Side-chain changes in a minibinder against a bacterial carrier domain-containing protein

A phenylalanine projects from a helix of the target, a bacterial carrier domain-containing protein, with an isoleucine and several acidic residues nearby. The binder under review is a helical minibinder of 88 residues. Every structure and every effect on binding described here is computed, and none is measured.

Target sequence: MRYAAMPPDFLKEETAMNDATIELESALEDKLRAFLVRLLKLDEDQPLPADADLIQQIGLDSIEAFDAIATLHELLDAVIPENFNPKVVNSIRTLARYVLDAFGDEAARRFVALDLETVTAFDAEEDL

Starting binder sequence: MKKKKKKKKELKKYPKRLERFMKRFLRSLGISPEERKELKKKFEEFIKELKGSESLREFKRDLREMIEKYKDNPPIFLFLEFIYEYLQ

In silico complex, binder last:
């Protein structure tokens, strides 16, 4: 009890901000997972951990990676920046961090709240 | 119709996907119609050159050379880097 009294109160306030950010990041990761499952027509039962390398986990290729980031920017009503780093699409976690860093918490919350029914898989029309 | 698992394939199937990638990429850029037309012409030249490759190793070698050549042209560099980064 003693050593939780003085500096921890200040750290506790900062931890509360970090906790709220962690909750937002986790919700964003869950939403991005659902986004990828729908966009790429993945098996909903397939494990897709946020830190998993998407190339290895689902065989993500350049077209799928770009379609994901282009669709993400469209949903956020934004354009892809000139200095975009394709490695951002390496995992759900790197995507989530990118959204938070590039667009901030308010935009991330709007994305988490989106209805994904309008997301259409890139290859679906070609199969028909 | 659903892709449960994606397998890496020979370059024969890649040209159609490259054309769709090019169209998607160009539409996503915030550039003028004139700039888009010029980039489209350049990207079509890249795709034609890459179609001449006989192997994945040759394809990656040619792509790396193009990336180095265009590293000071952000739209072209990004286009090529996406192809290279996710090509297995």
């Amino acid at each position: 009890m003693r050593y939780a009294a003085m500096p921890p109160d200040f750290l506790k306030e900062e931890t509360a901000m970090n906790d709220a950010t962690i909750e937002l990041e986790s919700a964003l990761e869950d939403k991005l997972r659902a986004f990828l499952v729908r966009l790429l027509k993945l098996d909903e039962d397939q494990p897709l951990p946020a830190d998993a390398d998407l190339i290895q986990q689902i065989g993500l290729d350049s077209i799928e990676a770009f379609d994901a980031i282009a669709t993400l920017h469209e949903l956020l009503d934004a354009v892809i920046p000139e200095n975009f780093n394709p490695k951002v699409v390496n995992s759900i976690r790197t995507l989530a961090r990118y959204v938070l860093d590039a667009f901030g918490d308010e935009a991330a919350r709007r994305f988490v709240a989106l209805d994904l029914e309008t997301v259409t898989a890139f290859d679906a029309e070609e199969d028909l | 119709m659903k892709k449960k698992k994606k397998k890496k394939k020979e370059l024969k199937k890649y040209p159609k996907r490259l054309e769709r990638f090019m169209k998607r990429f160009l539409r996503s850029l915030g550039i003028s119609p004139e700039e888009r037309k010029e980039l489209k012409k350049k990207f079509e030249e890249f795709i034609k050159e890459l179609k001449g490759s006989e192997s994945l190793r040759e394809f990656k070698r040619d792509l790396r050379e193009m990336i180095e050549k265009y590293k000071d042209n952000p739209p072209i560099f990004l286009f090529l880097e996406f192809i290279y980064e996710y090509l297995q």

At the start, the binder's first helix lays F21 and F25 against that phenylalanine, target F66, while binder R17 and R24 pair with target carboxylates. The fourth helix contributes L78, F82 and Y86. Each mutant is made from the parent sequence, meaning the best design so far, and compared with it.

Mutant S28H has lower predicted affinity for the target than the parent sequence. Binder S28, on the first helix, only grazes target F66, A70, V79 and I80. With histidine there, no reliable binding pose emerges. The ring may be hard to accommodate in this arrangement, though such light contacts do not settle the cause.

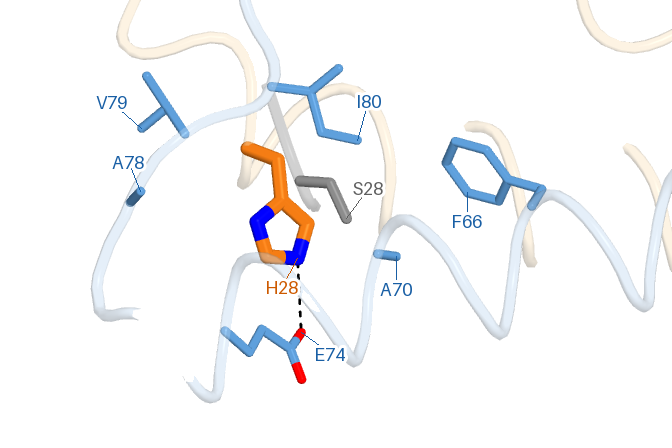
S28H near target F66, A70, V79 and I80, with the old side chain gray, the new one orange and target residues blue. Dashes in these pictures mark polar contacts in a single prediction; the text counts only contacts that most of the models share.

Modelling F82V suggests much better binding, and this mutant becomes the parent sequence. Binder F82, on the fourth helix, rests on target A65, F66, I69, F84, P86 and V89. The smaller valine instead lies against target S62 and I63, and its backbone hydrogen-bonds to S62. The binder shifts, giving up the salt bridge from its E85 to target K87 and the contacts of its R24 with F66 and its Y86 with I55. In exchange, binder S28 and L29 reach target I80, with S28 making a backbone-to-backbone hydrogen bond. Removing the bulky ring plausibly lets the whole binder seat better.

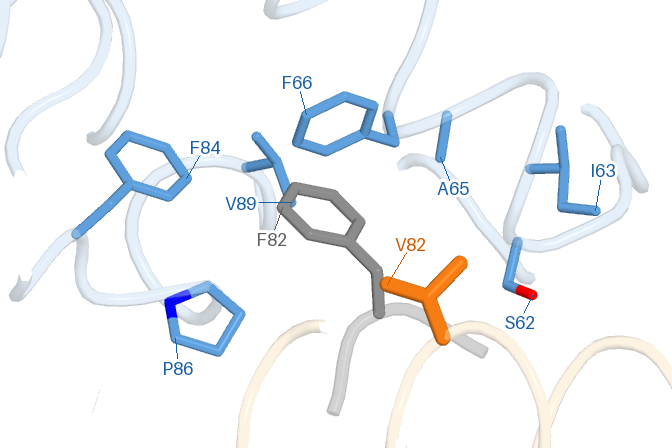
F82V with target S62, I63, A65, F66, F84, P86 and V89.

Following F21Y, the target is predicted to be bound far more weakly than by the parent sequence. Binder F21 sits against target I63 and F66, and the tyrosine mutant has no dependable pose. The only addition is a hydroxyl, which may be costly to bury between nonpolar side chains.

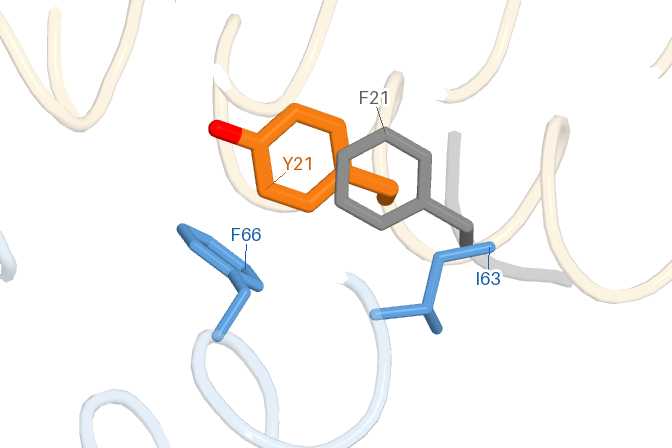
F21Y overlaid on the parent pose, beside target I63 and F66.

Should K13Y, R17V, R24Y and P75K be made together, recognition of the target is expected to deteriorate sharply, with no settled pose. In the parent sequence, R17 forms a salt bridge with target D61, and R24 bridges target D67 and E74 while hydrogen-bonding to T71. Neither valine nor tyrosine supplies that charge. Binder P75 also touches target E82, and K13 is peripheral, but the individual effects cannot be separated.

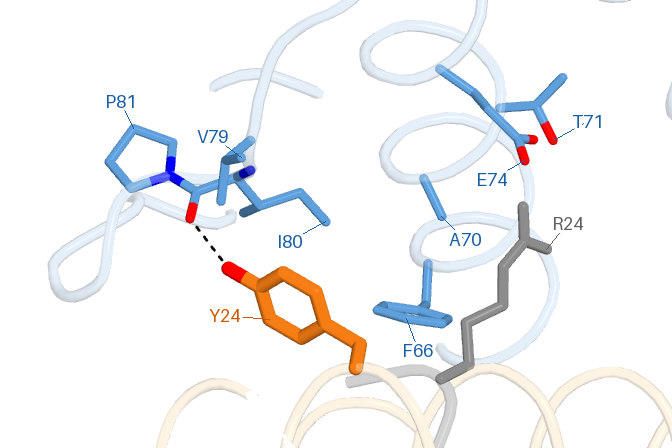
R24Y among target F66, A70, T71, E74 and I80.

The mutant carrying L18V, F21R, S28N and L78M has far lower predicted affinity and no convincing pose. Binder L18 only brushes target I63, whereas S28 and L78 lie on target I80 and P86. Putting a charged arginine where F21 meets the nonpolar I63 and F66 is a likely liability, though it is not tested alone.

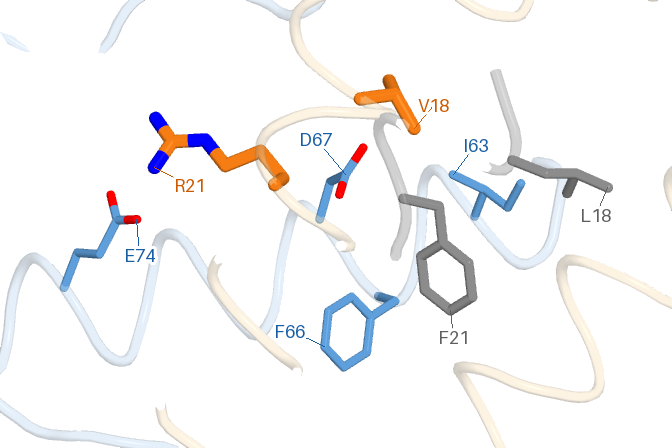
F21R and L18V overlaid on the parent pose, near target I63, F66, D67 and E74.

Modelling K13M, P74N, V82Q and E85L suggests much poorer binding, and the complex becomes uncertain. Binder K13 and E85 hardly engage the target, while P74 contacts target N83. Glutamine at binder position 82 puts a longer, polar side chain where valine fits against target S62 and I63, which could contribute.

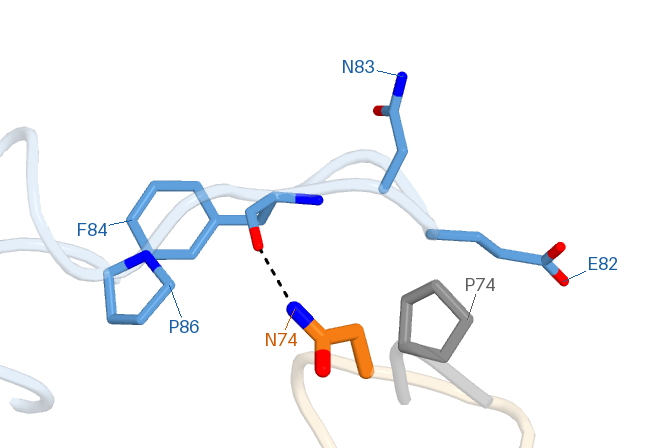
P74N beside target E82, N83, F84 and P86.

Following K5Q, F21V, R24Q and R27E, binding is predicted to be far weaker, with no trustworthy pose. Binder K5 has no stable contact, and R27 just reaches target E74. The set shrinks F21 against target I63 and F66, neutralizes R24, and brings a carboxylate toward E74. On this acidic surface the charge changes may add to the loss of packing.

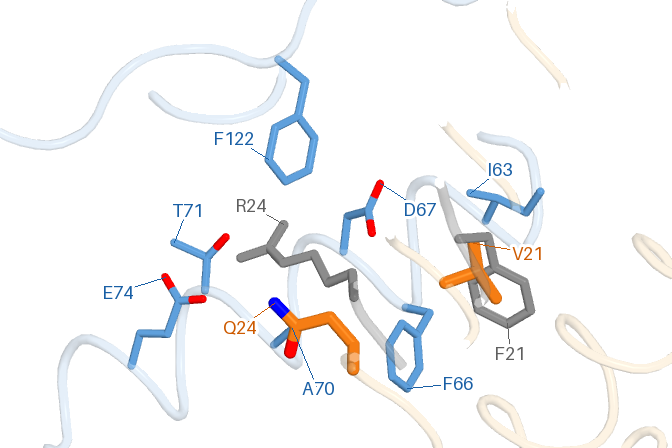
R24Q and F21V overlaid on the parent pose, with target I63, F66, D67, T71 and E74.

Should F25D be made, recognition is expected to deteriorate. Binder F25 lies against target F66, whereas the aspartate ends up near the like charge of target E74. The binder moves: its R17 finds target E64 and its R24 and L29 find F66, but S28 and L29 no longer rest on I80. Trading an aromatic contact for repulsion probably outweighs those gains.

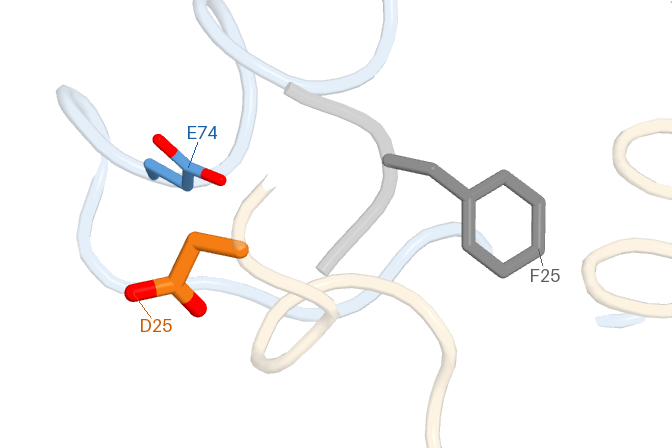
F25D near target E74, with the parent binder overlaid on the mutant's pose.

The mutant combining R17H, F25E, S28R and L78V has far lower predicted affinity and cannot be placed with confidence. An acid again replaces the ring that meets target F66. In addition, the mostly neutral histidine is a poor partner for target D61, arginine adds bulk beside I80, and valine has less reach toward P86. Any of these might matter.

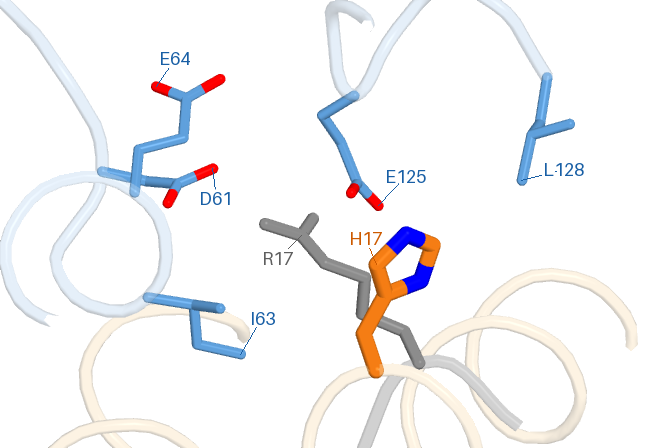
R17H overlaid on the parent pose, near target D61, I63, E64 and E125.

Modelling R17K suggests essentially unchanged binding, and the parent sequence is retained. Binder R17 pairs with target D61 and contacts I63 and E125. In a shifted pose, the lysine merely skims target D127. The D61 salt bridge therefore seems dispensable, at least while the position stays positive.

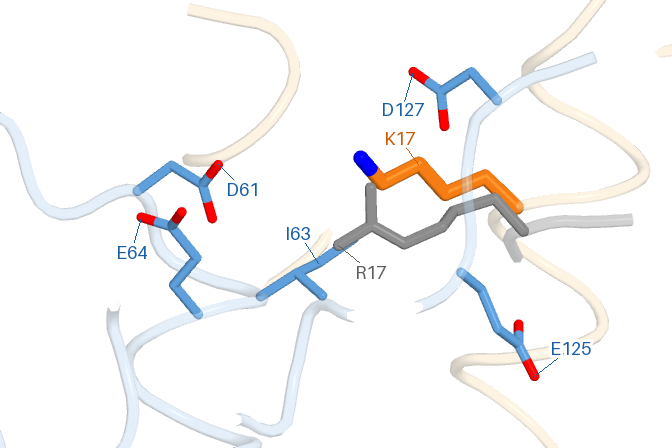
R17K with target D61, I63, E64, E125 and D127.

Following L78R, the target is predicted to be bound far less well, and no reliable pose remains. Binder L78, on the fourth helix, rests against target P86. A proline ring offers a nonpolar surface and nothing to pair with a guanidinium group, so this spot appears to reject charge despite the acidity of the wider site.

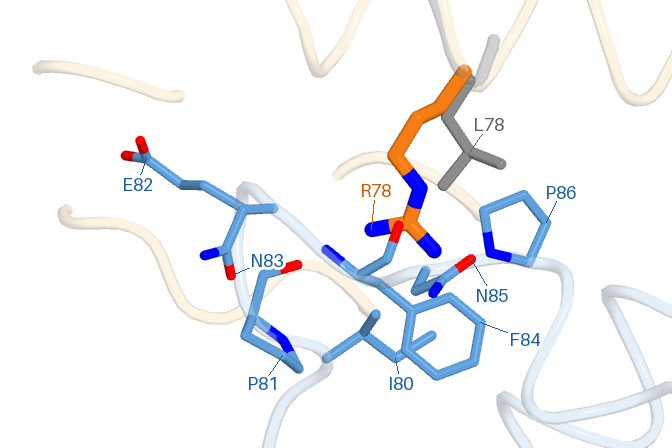
L78R overlaid on the parent pose, beside target E82, N83, F84 and P86.

Should R17E, S28N, G30D and P75G be made, recognition is expected to deteriorate greatly, leaving the pose undefined. Binder S28 and the loop residue G30 both hydrogen-bond to the backbone of target I80, and replacing the glycine may disturb the turn that allows this. R17E also reverses the charge facing target D61, and P75G removes the ring touching target E82.

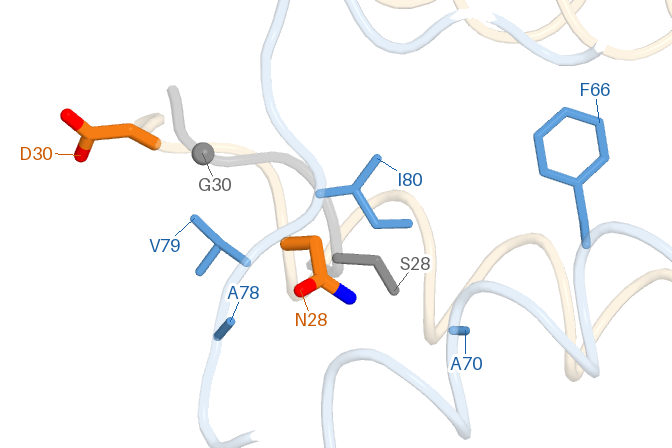
S28N and G30D near target A70, A78, V79 and I80.

The mutant with R17N, F21I, L29I and P75K has far lower predicted affinity and no credible pose. It removes the charge opposite target D61 and alters the contact with target E82. The two isoleucines stay hydrophobic but branch close to the backbone, so they may fit target I63, F66 and I80 less well. No single cause can be assigned.

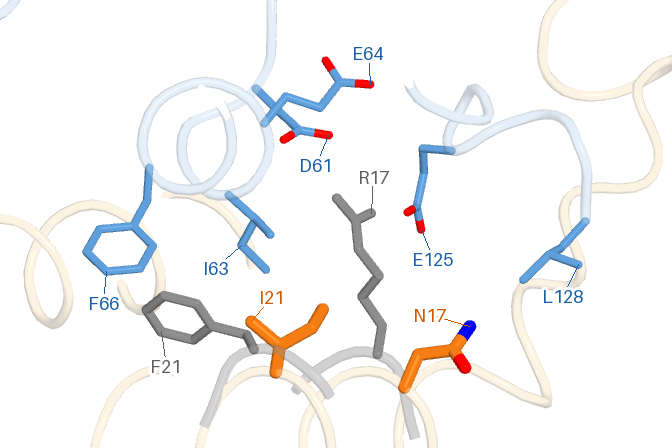
F21I and R17N overlaid on the parent pose, with target D61, I63, E64 and F66.

Modelling R24K, L29M, V82F and Y86H suggests much poorer binding, without a dependable pose. Restoring binder F82 undoes the earlier gain and is the natural suspect. However, the other substitutions also alter contacts: R24 with target D67, T71 and E74, L29 with I80, and Y86 with D61, I63 and E125.

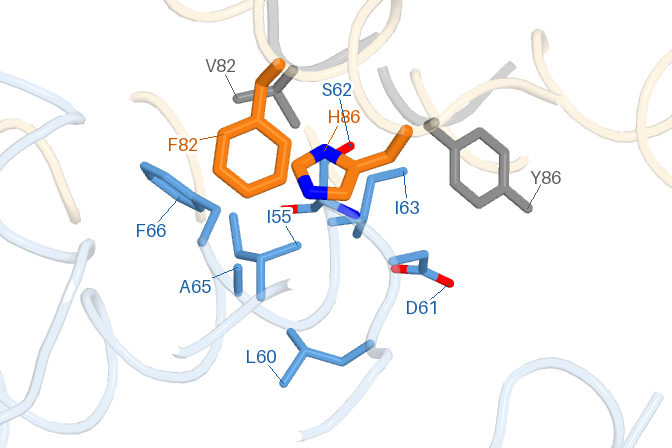
Y86H and V82F overlaid on the parent pose, near target D61, S62, I63, A65 and F66.

Following K5M, Y14D, F21A and E85A, binding is predicted to be weaker. Binder position 5, previously unengaged, now meets target L42 and D43, while D14 and A85 make no lasting contact. A21 touches target F66 and D67 but not I63. As the pose shifts, binder M22 reaches F66 and R17 trades D61 and I63 for D67. A pose can thus survive without the F21 ring, although the reduced coverage of I63 may be part of the cost.

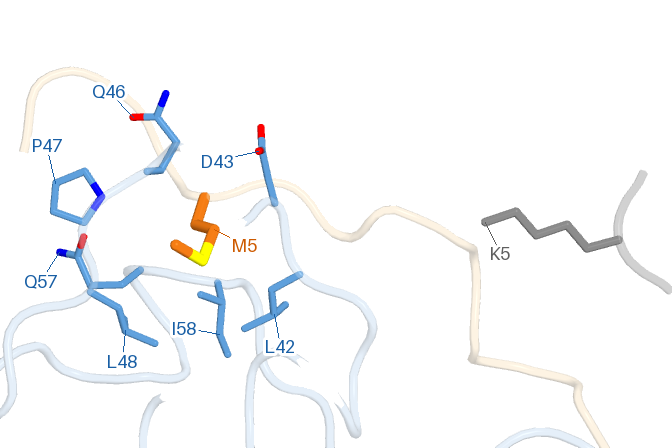
K5M beside target L42, D43 and I58, with the parent binder overlaid on the mutant's pose.

Should F21M, R27Y, P74K and Y86N be made, recognition is expected to fall steeply, and no firm pose is found. Binder F21 and Y86 both lay rings on target I63, and a flexible methionine and a small amide may not replace them. The changes beside target E74 and N83 could also contribute.

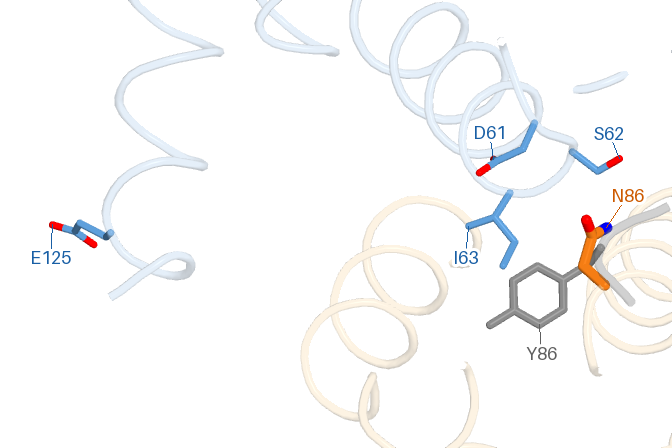
Y86N with target D61, S62, I63 and E125.

The mutant bearing F21N, R24N, P74K and L78K has far lower predicted affinity and an unresolved pose. It puts an amide against target I63 and F66, removes the charge that pairs with D67 and E74, and brings lysines to N83 and P86. The outcome resembles that of L78R, although lysine is not isolated here.

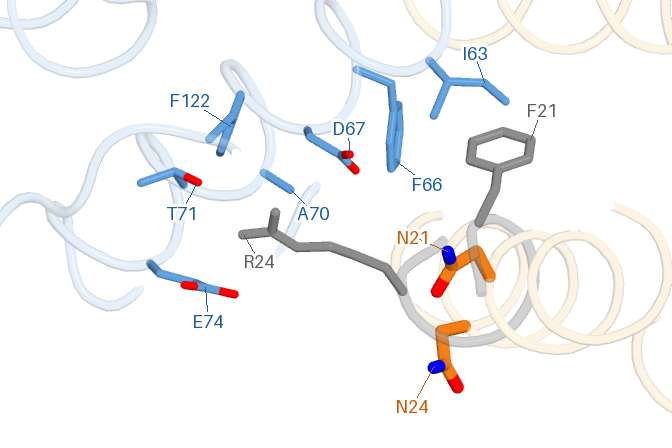
R24N and F21N overlaid on the parent pose, with target I63, F66, D67, T71 and E74.

Modelling K4R, S28H, L29M and Y86F suggests better binding, and all four substitutions are kept. Binder K4 has no stable partner, but R4 forms a salt bridge with target E64 and hydrogen-bonds to the backbone of I58 and G59. H28 keeps the backbone bond to target I80 and now also rests on A70 and E74, while binder R24 loses both of those partners. M29 extends from I80 to target F66 and E82. F86 gives up tyrosine's hydrogen bond to target E125 but retains the contacts with D61, S62 and I63.

No one substitution can take the credit. S28H alone is unfavorable in the starting design, so its fit here may depend on the pose that follows F82V or on its new companions. L29M likewise appears earlier in an unfavorable set.

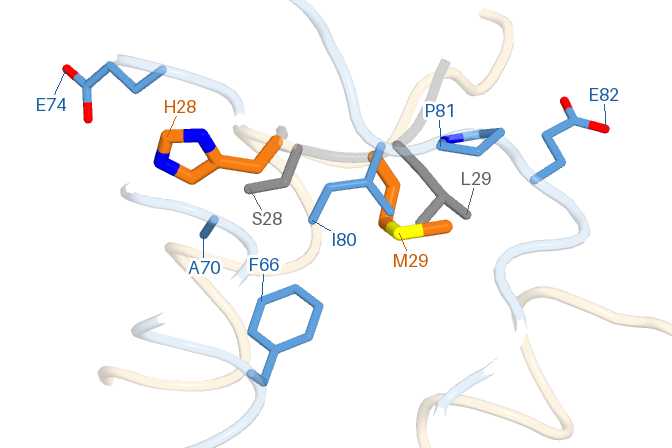
S28H and L29M against target F66, A70, E74, I80 and E82.

This mutant is the best design overall. It carries K4R, S28H, L29M, F82V and Y86F, has a confidently modelled interface, and is predicted to bind far better than the starting design.

Final binder sequence: MKKRKKKKKELKKYPKRLERFMKRFLRHMGISPEERKELKKKFEEFIKELKGSESLREFKRDLREMIEKYKDNPPIFLFLEVIYEFLQ

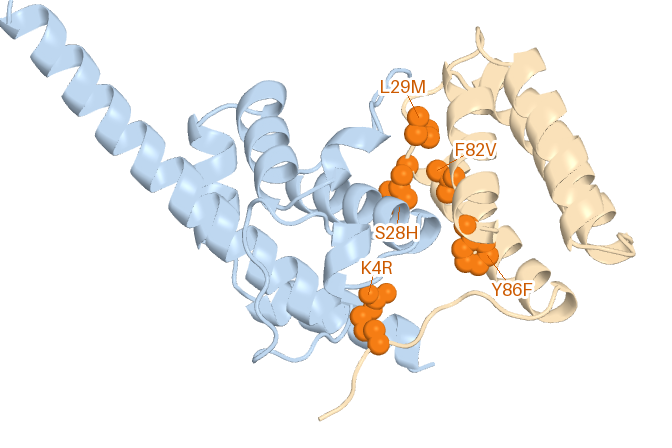
The final complex, with the target pale blue, the binder pale orange and side chains that differ from the start as orange spheres.

The predictions favor a binder that covers target I63 and F66 with nonpolar side chains: phenylalanine at binder positions 21 and 25, supported by methionine at 29 and an aromatic ring at 86. They favor a compact valine at 82, against target S62 and I63, and leucine at 78, against F84 and P86. Binder H28 and G30 hold the backbone of target I80. Around this core, arginines at 4, 17 and 24 meet target E64, D61 and D67, with lysine tolerated at 17, though the evidence for 4 and 24 comes only from combined substitutions. The changes with the clearest predicted cost are a hydroxyl on the ring at 21, an acid at 25, an arginine at 78 and a bulky phenylalanine at 82.